A binder for this site on the D-alanyl carrier protein of Latilactobacillus sakei subsp. sakei has to handle two kinds of chemistry at once. Exposed methionine, valine and leucine side chains invite hydrophobic packing, but they lie among glutamines and acidic residues that need polar partners when water is pushed aside.

The target sequence is: MDVENTVVEILADLTGNDDIKDDMDMDLFETGTLDSMATVQLLLELQGQLDIDVPVSEFDRNEWATPNKIIAKAKELQ

The starting binder is a nanobody of 121 residues: QVQLVESGGGLVQAGGSLRLSCAASGYGFTIEIMGWFRQAPGKEREGVAAMISRDGAPLYADSVKGRFTISRDKGKNTVYLQMDSLKPEDTATYYCAALVRLYDGRTPSQWGQGTQVTVSS

The predicted pose of the binder on its target:
């Protein structure tokens, strides 16, 4: 499973933004690109597609703020 | 494992109401998140409403805020989505989804099979 491509696809689907790959360091929360409901969906999709267990109590917006950070965290949690 | 079963979908006229329910069944789990998502044909699945375990305030998509209410019954293994002031734009397949915590500490996601809501103009 290609974690990088899967995360980018999930984020593109959640945000409606096909250009995620053009700025992998964009802050998704500060720009309003992800809201609270999309974040919940992100966690469900990461578990469902990558088998990554992210306990809600351990979610930290700063560590999950950009596509690159999400990819890094996903690789760490695999 | 955990199974989610949705019910309550149907056909309704614009301005009407429907109540969806989702029951989580199984053994050896607690609910971390439980909520509702929807997907219209040709569109991406989007979040509608969710409840995070333990005192979490409900979360809503902006498009349904003020019209939809998510609630939980005693035991907290069943959630409801009260949908009022329905619009044709609310037409979609509605899925119940949960992030559960298993006895062994894993947190799998579970998705229901979906229930159709159709709002006629």
């Amino acid at each position: 499973m290609d974690v990088e491509n899967t995360v980018v696809e999930i984020l593109a689907d959640l945000t409606g933004n096909d250009d995620i790959k053009d700025d992998m360091d964009m802050d998704l929360f500060e720009t309003g690109t992800l809201d609270s409901m999309a974040t919940v969906q992100l966690l469900l999709e990461l578990q469902g597609q990558l088998d990554i267990d992210v306990p809600v109590s351990e979610f930290d917006r700063n560590e999950w703020a950009t596509p690159n950070k999400i990819i890094a965290k996903a690789k760490e949690l695999q | 494992q955990v199974q989610l079963v949705e019910s309550g979908g149907g056909l309704v006229q614009a301005g009407g109401s429907l109540r969806l329910s989702c029951a989580a069944s199984g053994y050896g789990f607690t609910i971390e998140i439980m909520g509702w998502f929807r997907q219209a044909p040709g569109k991406e699945r989007e979040g509608v409403a969710a409840m995070i375990s333990r005192d979490g305030a409900p979360l809503y998509a902006d498009s349904v805020k003020g019209r939809f209410t998510i609630s939980r019954d005693k035991g907290k293994n069943t959630v409801y989505l009260q949908m009022d002031s329905l619009k044709p734009e609310d037409t979609a397949t509605y899925y119940c989804a949960a992030l559960v915590r298993l006895y062994d500490g894993r947190t799998p996601s579970q998705w229901g099979q979906g229930t159709q809501v159709t709002v006629s103009s």

Every structure and outcome here is a computed prediction, and none has been tested at the bench. Residues are numbered sequentially along each chain, without an antibody numbering scheme.

At the start, the binder's framework residues F37 and W111 lie against target L44, while its I33, in the first binding loop (CDR1), covers target V40 and V56. CDR2 meets target M37, and CDR3 runs past target L44 and Q47 toward D51 and D53. Each new design mutates the working design, meaning the best binder so far, and is compared with it.

The first design changes E to F at position 32 in CDR1, where the glutamate only grazes target V56. This mutation is expected to lower affinity for the target. The model cannot place the mutant reliably, so no contacts explain the loss. A nearby valine is apparently not enough to make an aromatic ring welcome, and E32 stays.

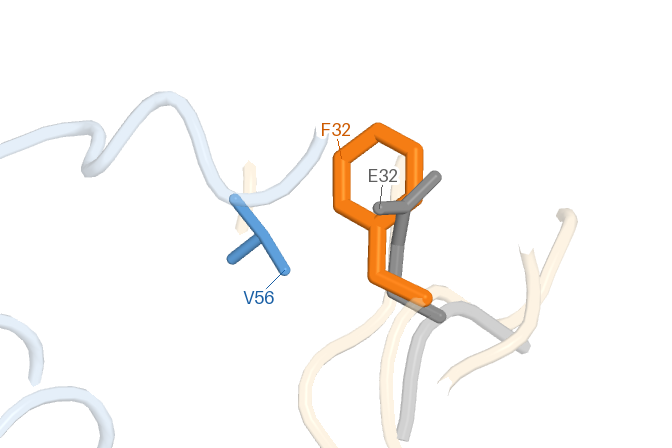
E to F at binder position 32 beside target V56, with the old side chain in gray, the new one in orange and the target in blue. These views use one predicted model apiece and draw its polar contacts as dashes; the discussion ignores those that don't recur across predictions.

The next design pairs D to S at position 55 in CDR2 with T to Q at position 107 in CDR3. D55 has no lasting target contact, and T107 brushes target Q47, D53 and V54. Together the changes seem to do little for predicted binding. S55 stays clear of the target, while Q107 rests on target D53 and makes backbone-mediated hydrogen bonds with D53 and V54. Added contacts need not mean a better design, and neither mutation is kept.

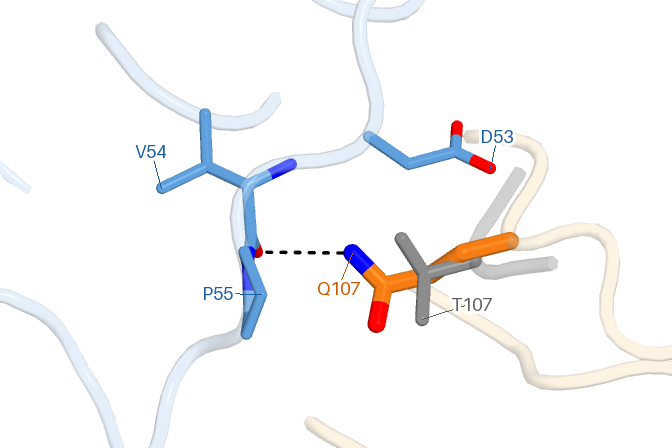
T to Q at binder position 107, with target D53, V54 and P55.

In CDR3, L to R at position 99 replaces a leucine lying against target L44 and Q47. Grafting it onto the working design is predicted to loosen its grip. No dependable pose emerges, but a likely cost is putting a charged group where a hydrocarbon side chain covered the target's helix.

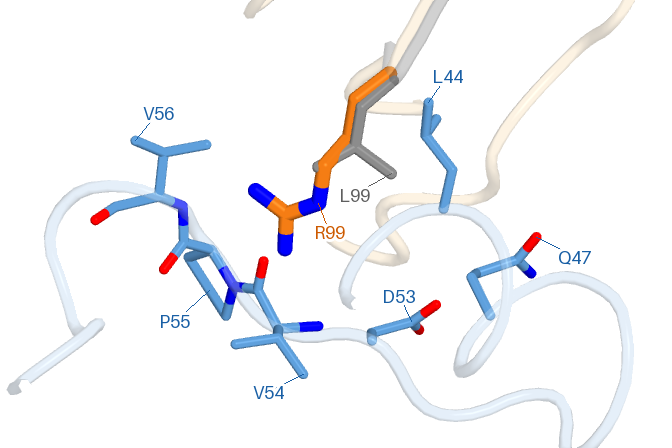
L to R at binder position 99, laid onto the earlier design's pose, with target L44, Q47, D53, V54, P55 and V56.

L to T at position 99 offers the same target residues, L44 and Q47, a small uncharged side chain. Think of it as a downgrade to predicted binding. The pose is again uncertain. Since arginine and threonine both fall short, the position probably needs nonpolar bulk, and the leucine remains.

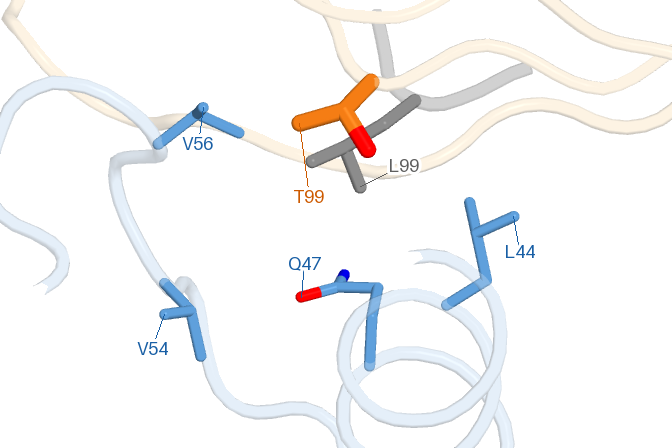
L to T at binder position 99, with target L44, Q47, V54 and V56.

Now E to D at position 32 comes with R to S at position 106 in CDR3. E32 skims target V56, and R106 forms salt bridges with target D51 and D53. The pair is expected to leave affinity about intact. D32 settles against target V56, S106 hardly reaches target D53, and binder E44 loses its packing with target D13. The salt bridges may be dispensable, or the effects may cancel. Neither mutation is adopted.

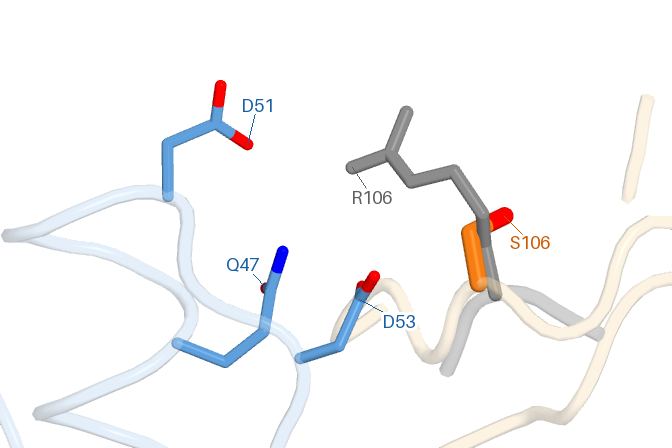
R to S at binder position 106, with target Q47, D51 and D53.

Made alone, R to T at position 106 replaces the same arginine that bridges to target D51 and D53. The change seems to do nothing to predicted affinity. T106 leans on target D53 without pairing charges. Exposed salt bridges often earn little because water solvates the separate charges well, which could explain both results here. The working design retains R106.

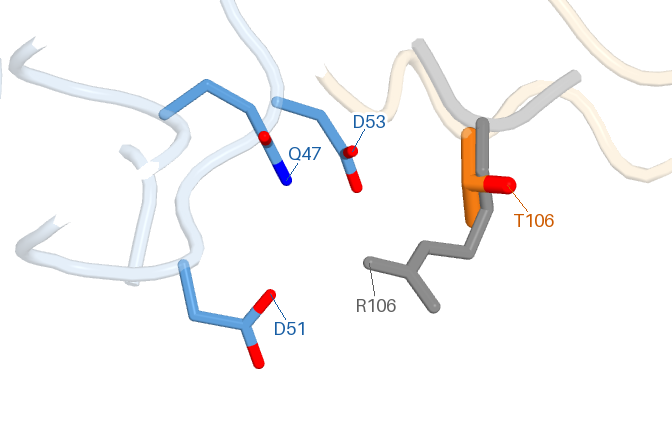
R to T at binder position 106, with target Q47, D51 and D53.

P to L at position 108 replaces a CDR3 proline in faint contact with target Q47 and D53. Grafting it onto the working design improves its modelled grip. L108 itself only brushes target Q47, but binder L99 now reaches target V54 and V56, and binder E32 closes on V56. The salt bridge from binder R45 to target E45 is lost. Removing proline's backbone constraint may let the loop seat its other residues better. This becomes the working design.

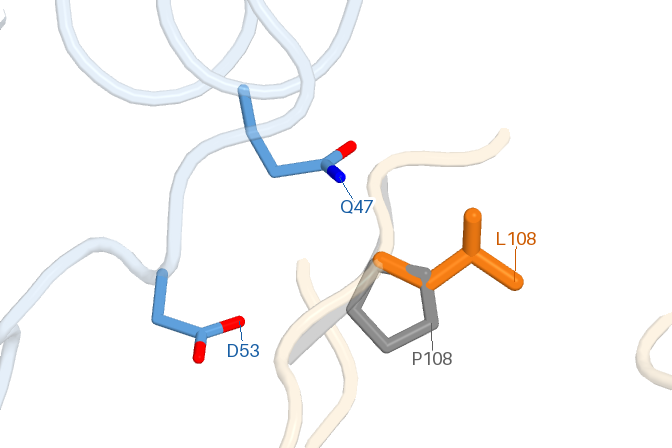
P to L at binder position 108, with target Q47 and D53.

The following design combines I to T at position 52 in CDR2 with S to N at position 109 in CDR3. I52 touches target V40. S109 nestles against target L44 and Q47, hydrogen bonding to Q47 and to the backbone of L44 and G48. Think of the pair as a large downgrade to predicted binding. There is no trustworthy pose, and this design alone cannot show which mutation is responsible. Both are dropped.

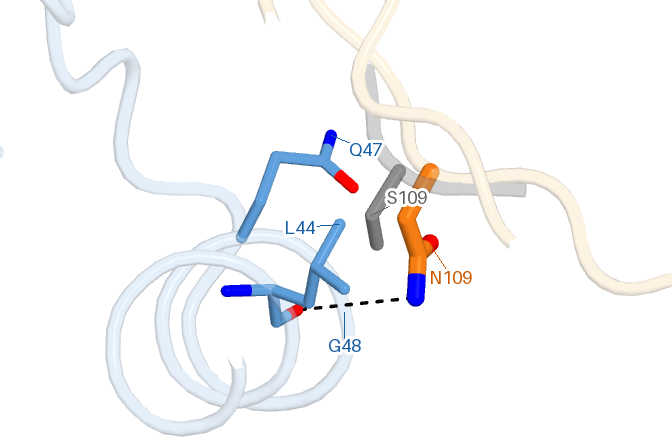
S to N at binder position 109, with target L44, Q47 and G48.

I to T at position 52 then appears by itself, shortening the side chain that meets target V40. It is expected to leave affinity essentially intact. T52 scarcely touches V40, binder R54 gains a hydrogen bond to the backbone of target F59, and binder L99 and R106 lose packing with target V56 and D53, respectively. The mutation is not kept, but its tolerance points to N109 as the likelier cause of the previous loss.

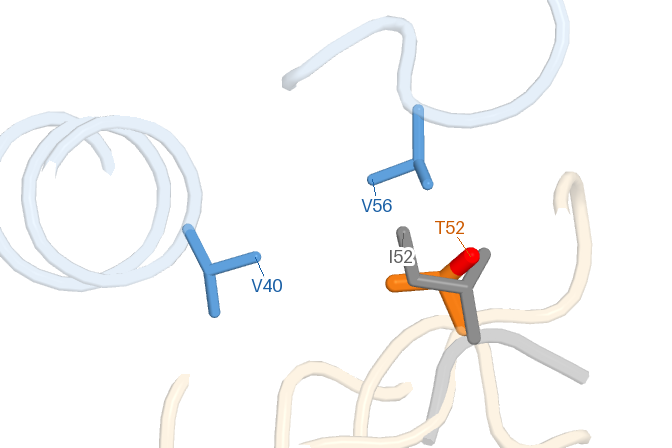
I to T at binder position 52, with target V40 and V56.

A to I at position 50 in CDR2 and S to T at position 109 enlarge two small residues. A50 sits on target M37, and S109 bonds to target L44, Q47 and G48. The combination seems to hurt predicted binding. I50 adds contact with target V40, while T109 loses the G48 bond and the packing against Q47. Elsewhere, polar contacts form with target E45 and D53, but some packing disappears, including that of binder F37 with target M37. Either larger residue could be crowding its neighbours, and both are discarded.

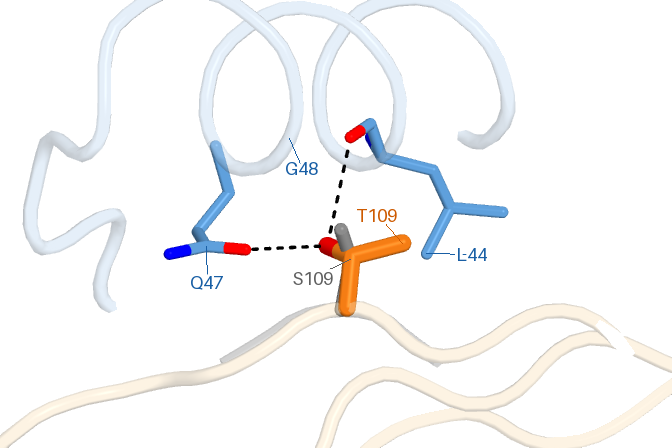
S to T at binder position 109, with target L44, Q47 and G48.

L to I at position 99 reshapes a side chain that now touches target L44, Q47, V54 and V56. Grafting it onto the working design leaves the computed grip about unchanged. I99 trades target Q47 for L43 and holds the rest of the patch. Set beside arginine and threonine, this suggests that hydrophobic bulk matters more than exact branching. L99 stays.

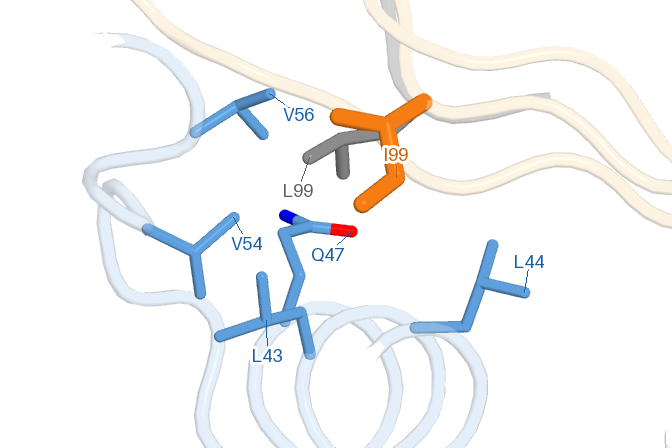
L to I at binder position 99, with target L43, L44, Q47, V54 and V56.

E to G at position 32 removes the side chain now resting on target V56. Think of it as a severe downgrade to predicted binding. The model finds no convincing arrangement for the complex. Glycine gives up both charge and packing and may make CDR1 more flexible, so several causes are plausible. The glutamate is retained.

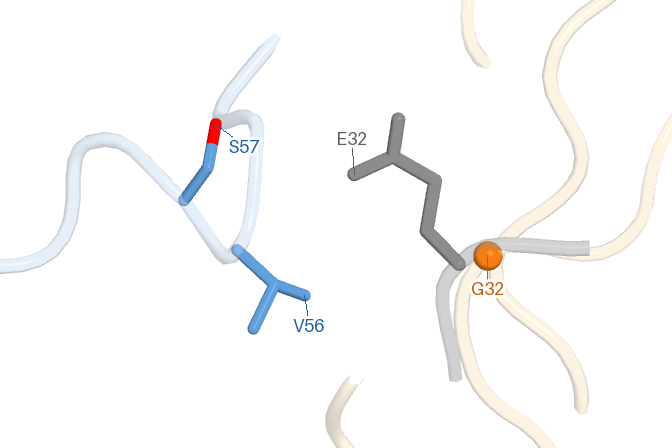
E to G at binder position 32, with target V56 and S57.

D to S at position 55 returns alongside D to N at position 104 in CDR3. Neither aspartate holds a steady contact with the target. These mutations are expected to raise affinity. The new residues make no steady contact either, but binder R106 forms salt bridges with target D51 and D53, and binder T107 hydrogen bonds to D53, while binder L59 leaves target M37. Shedding negative charge plausibly eases repulsion from an acidic target, though neither mutation can be credited alone. Both enter the working design.

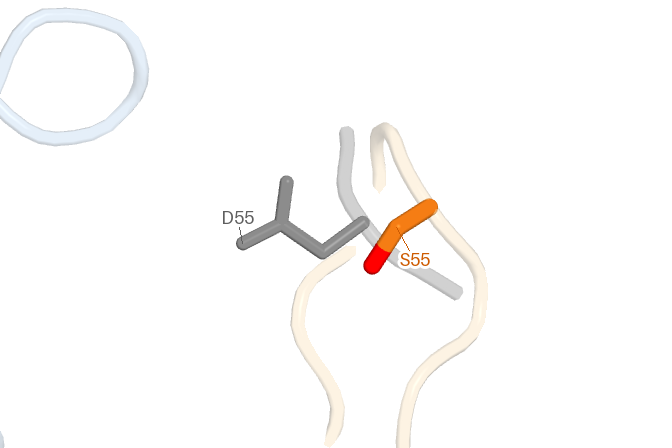
D to S at binder position 55, with no target residue near enough to draw.

S to D at position 109 replaces the serine that packs and hydrogen bonds at target L44 and Q47. The change seems to hurt predicted binding badly. With no reliable pose, the reason is an inference: serine's hydroxyl can donate a hydrogen bond to a backbone carbonyl, whereas a carboxylate cannot. The designs containing asparagine and threonine hint that space is also tight. S109 remains.

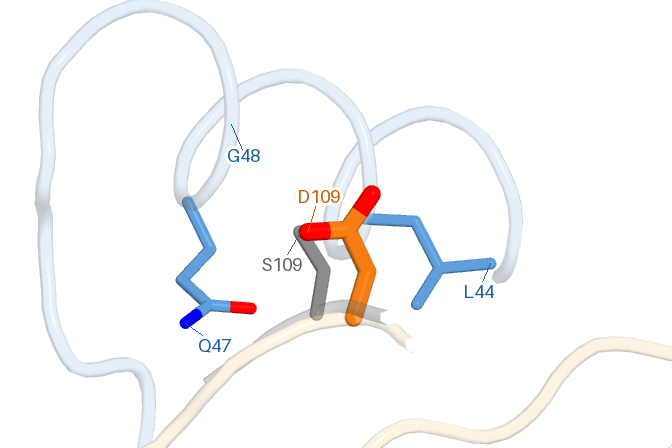
S to D at binder position 109, with target L44, Q47 and G48.

V56 of the target lies against the binder's glutamate in CDR1, and E to V at position 32 gives it a hydrophobic neighbour instead. Grafting this onto the working design greatly loosens its predicted grip. V32 still contacts V56, but binder L99 and T107 lose their contacts with target V54. Touching V56 is apparently not all the glutamate does, and the mutation is set aside.

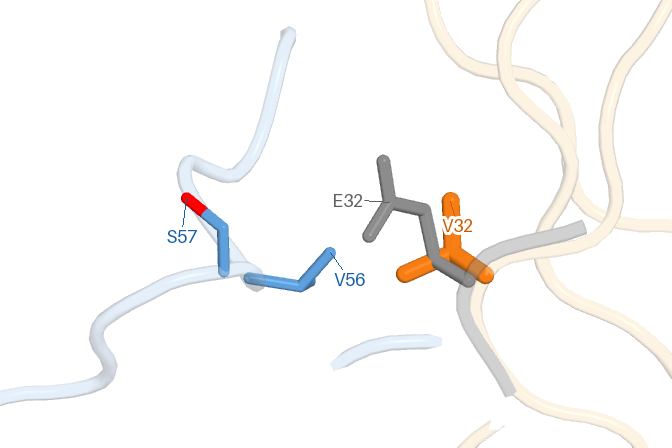
E to V at binder position 32, with target V56 and S57.

T to Q at position 107 now comes alone. Here the threonine lies on target D53 and hydrogen bonds with target Q47, I52, D53 and V54, largely through backbone atoms. Think of this mutation as an upgrade to predicted binding. Q107 keeps the bonds to Q47 and V54 and lies against both Q47 and D53, while binder R101 takes over from R106 in the salt bridge to target D53. The longer side chain may fit this stretch better. It brought no gain when paired with S55 in the starting binder, so its value may depend on L108 or N104. It joins the working design.

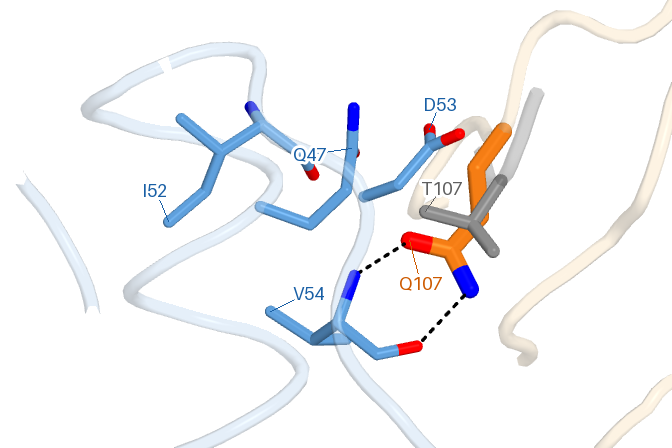
T to Q at binder position 107, with target Q47, I52, D53 and V54.

A to E at position 57 adds a charge at a CDR2 site with no persistent target contact. It is expected to leave affinity much as it was. E57 also stays off the target, which suggests that any penalty for negative charge depends on where it sits. The mutation is not carried forward.

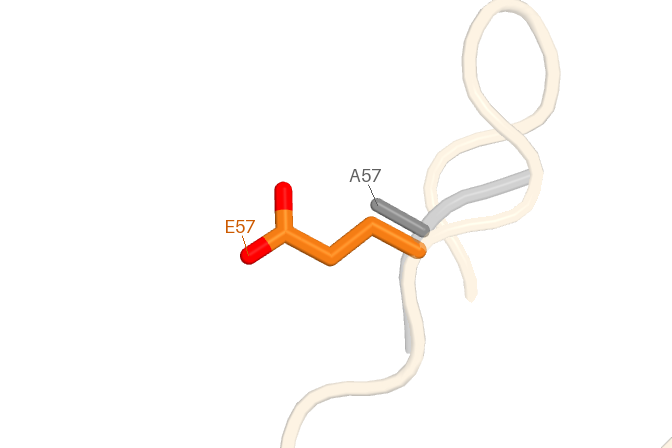
A to E at binder position 57, with no target residue near enough to draw.

E to Q at position 32 keeps the glutamate's shape but removes its charge, at a point where it only lightly touches target V56. The change seems to hurt predicted binding. Q32 makes fuller contact with V56, so packing does not explain the result. Of the replacements here, only aspartate, tried with a second mutation, is tolerated. That suggests a role for the negative charge, although no partner for it is evident on the target. E32 stays.

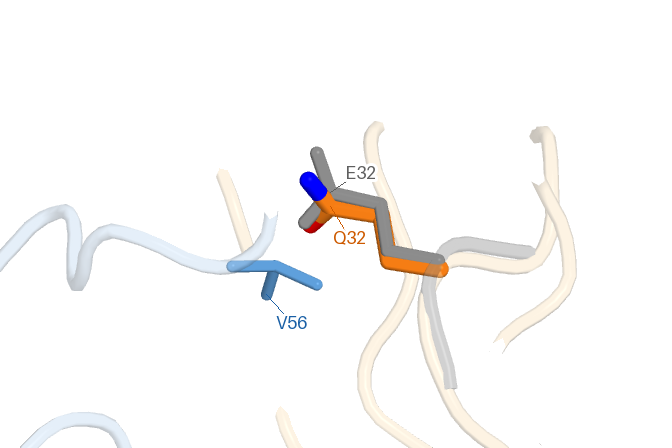
E to Q at binder position 32, with target V56.

The best design overall carries D to S at position 55, D to N at position 104, T to Q at position 107 and P to L at position 108. It is predicted to bind far better than the start, with moderate confidence in the modelled interface.

Its sequence is: QVQLVESGGGLVQAGGSLRLSCAASGYGFTIEIMGWFRQAPGKEREGVAAMISRSGAPLYADSVKGRFTISRDKGKNTVYLQMDSLKPEDTATYYCAALVRLYNGRQLSQWGQGTQVTVSS

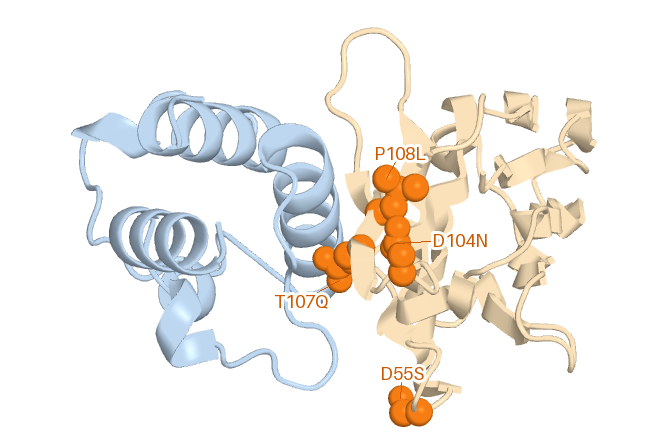
The whole final complex, with the target in pale blue, the binder in pale orange and the side chains that differ from the start as orange spheres.

For this target, the predictions favor a hydrophobic centre with well-fitted polar residues around it. Binder I33, F37, A50 and W111 cover target M37, V40, L44 and V56, though none is varied alone. Position 99 completes that surface and does best with leucine or isoleucine, while arginine and threonine are disfavored. Position 109 favors serine, probably because it is small enough to hydrogen bond to the backbone of the target's helix at L44 and G48.

Beside target Q47 and D53, the predictions favor leucine at binder position 108 and glutamine at 107, together with neutral residues in place of the aspartates at 55 and 104. Positions 52, 57 and 106 tolerate the replacements tried, even when salt bridges are lost. The changes to avoid are making position 99 polar, enlarging or charging position 109, and removing the acid at position 32, however slight its contact with the target appears.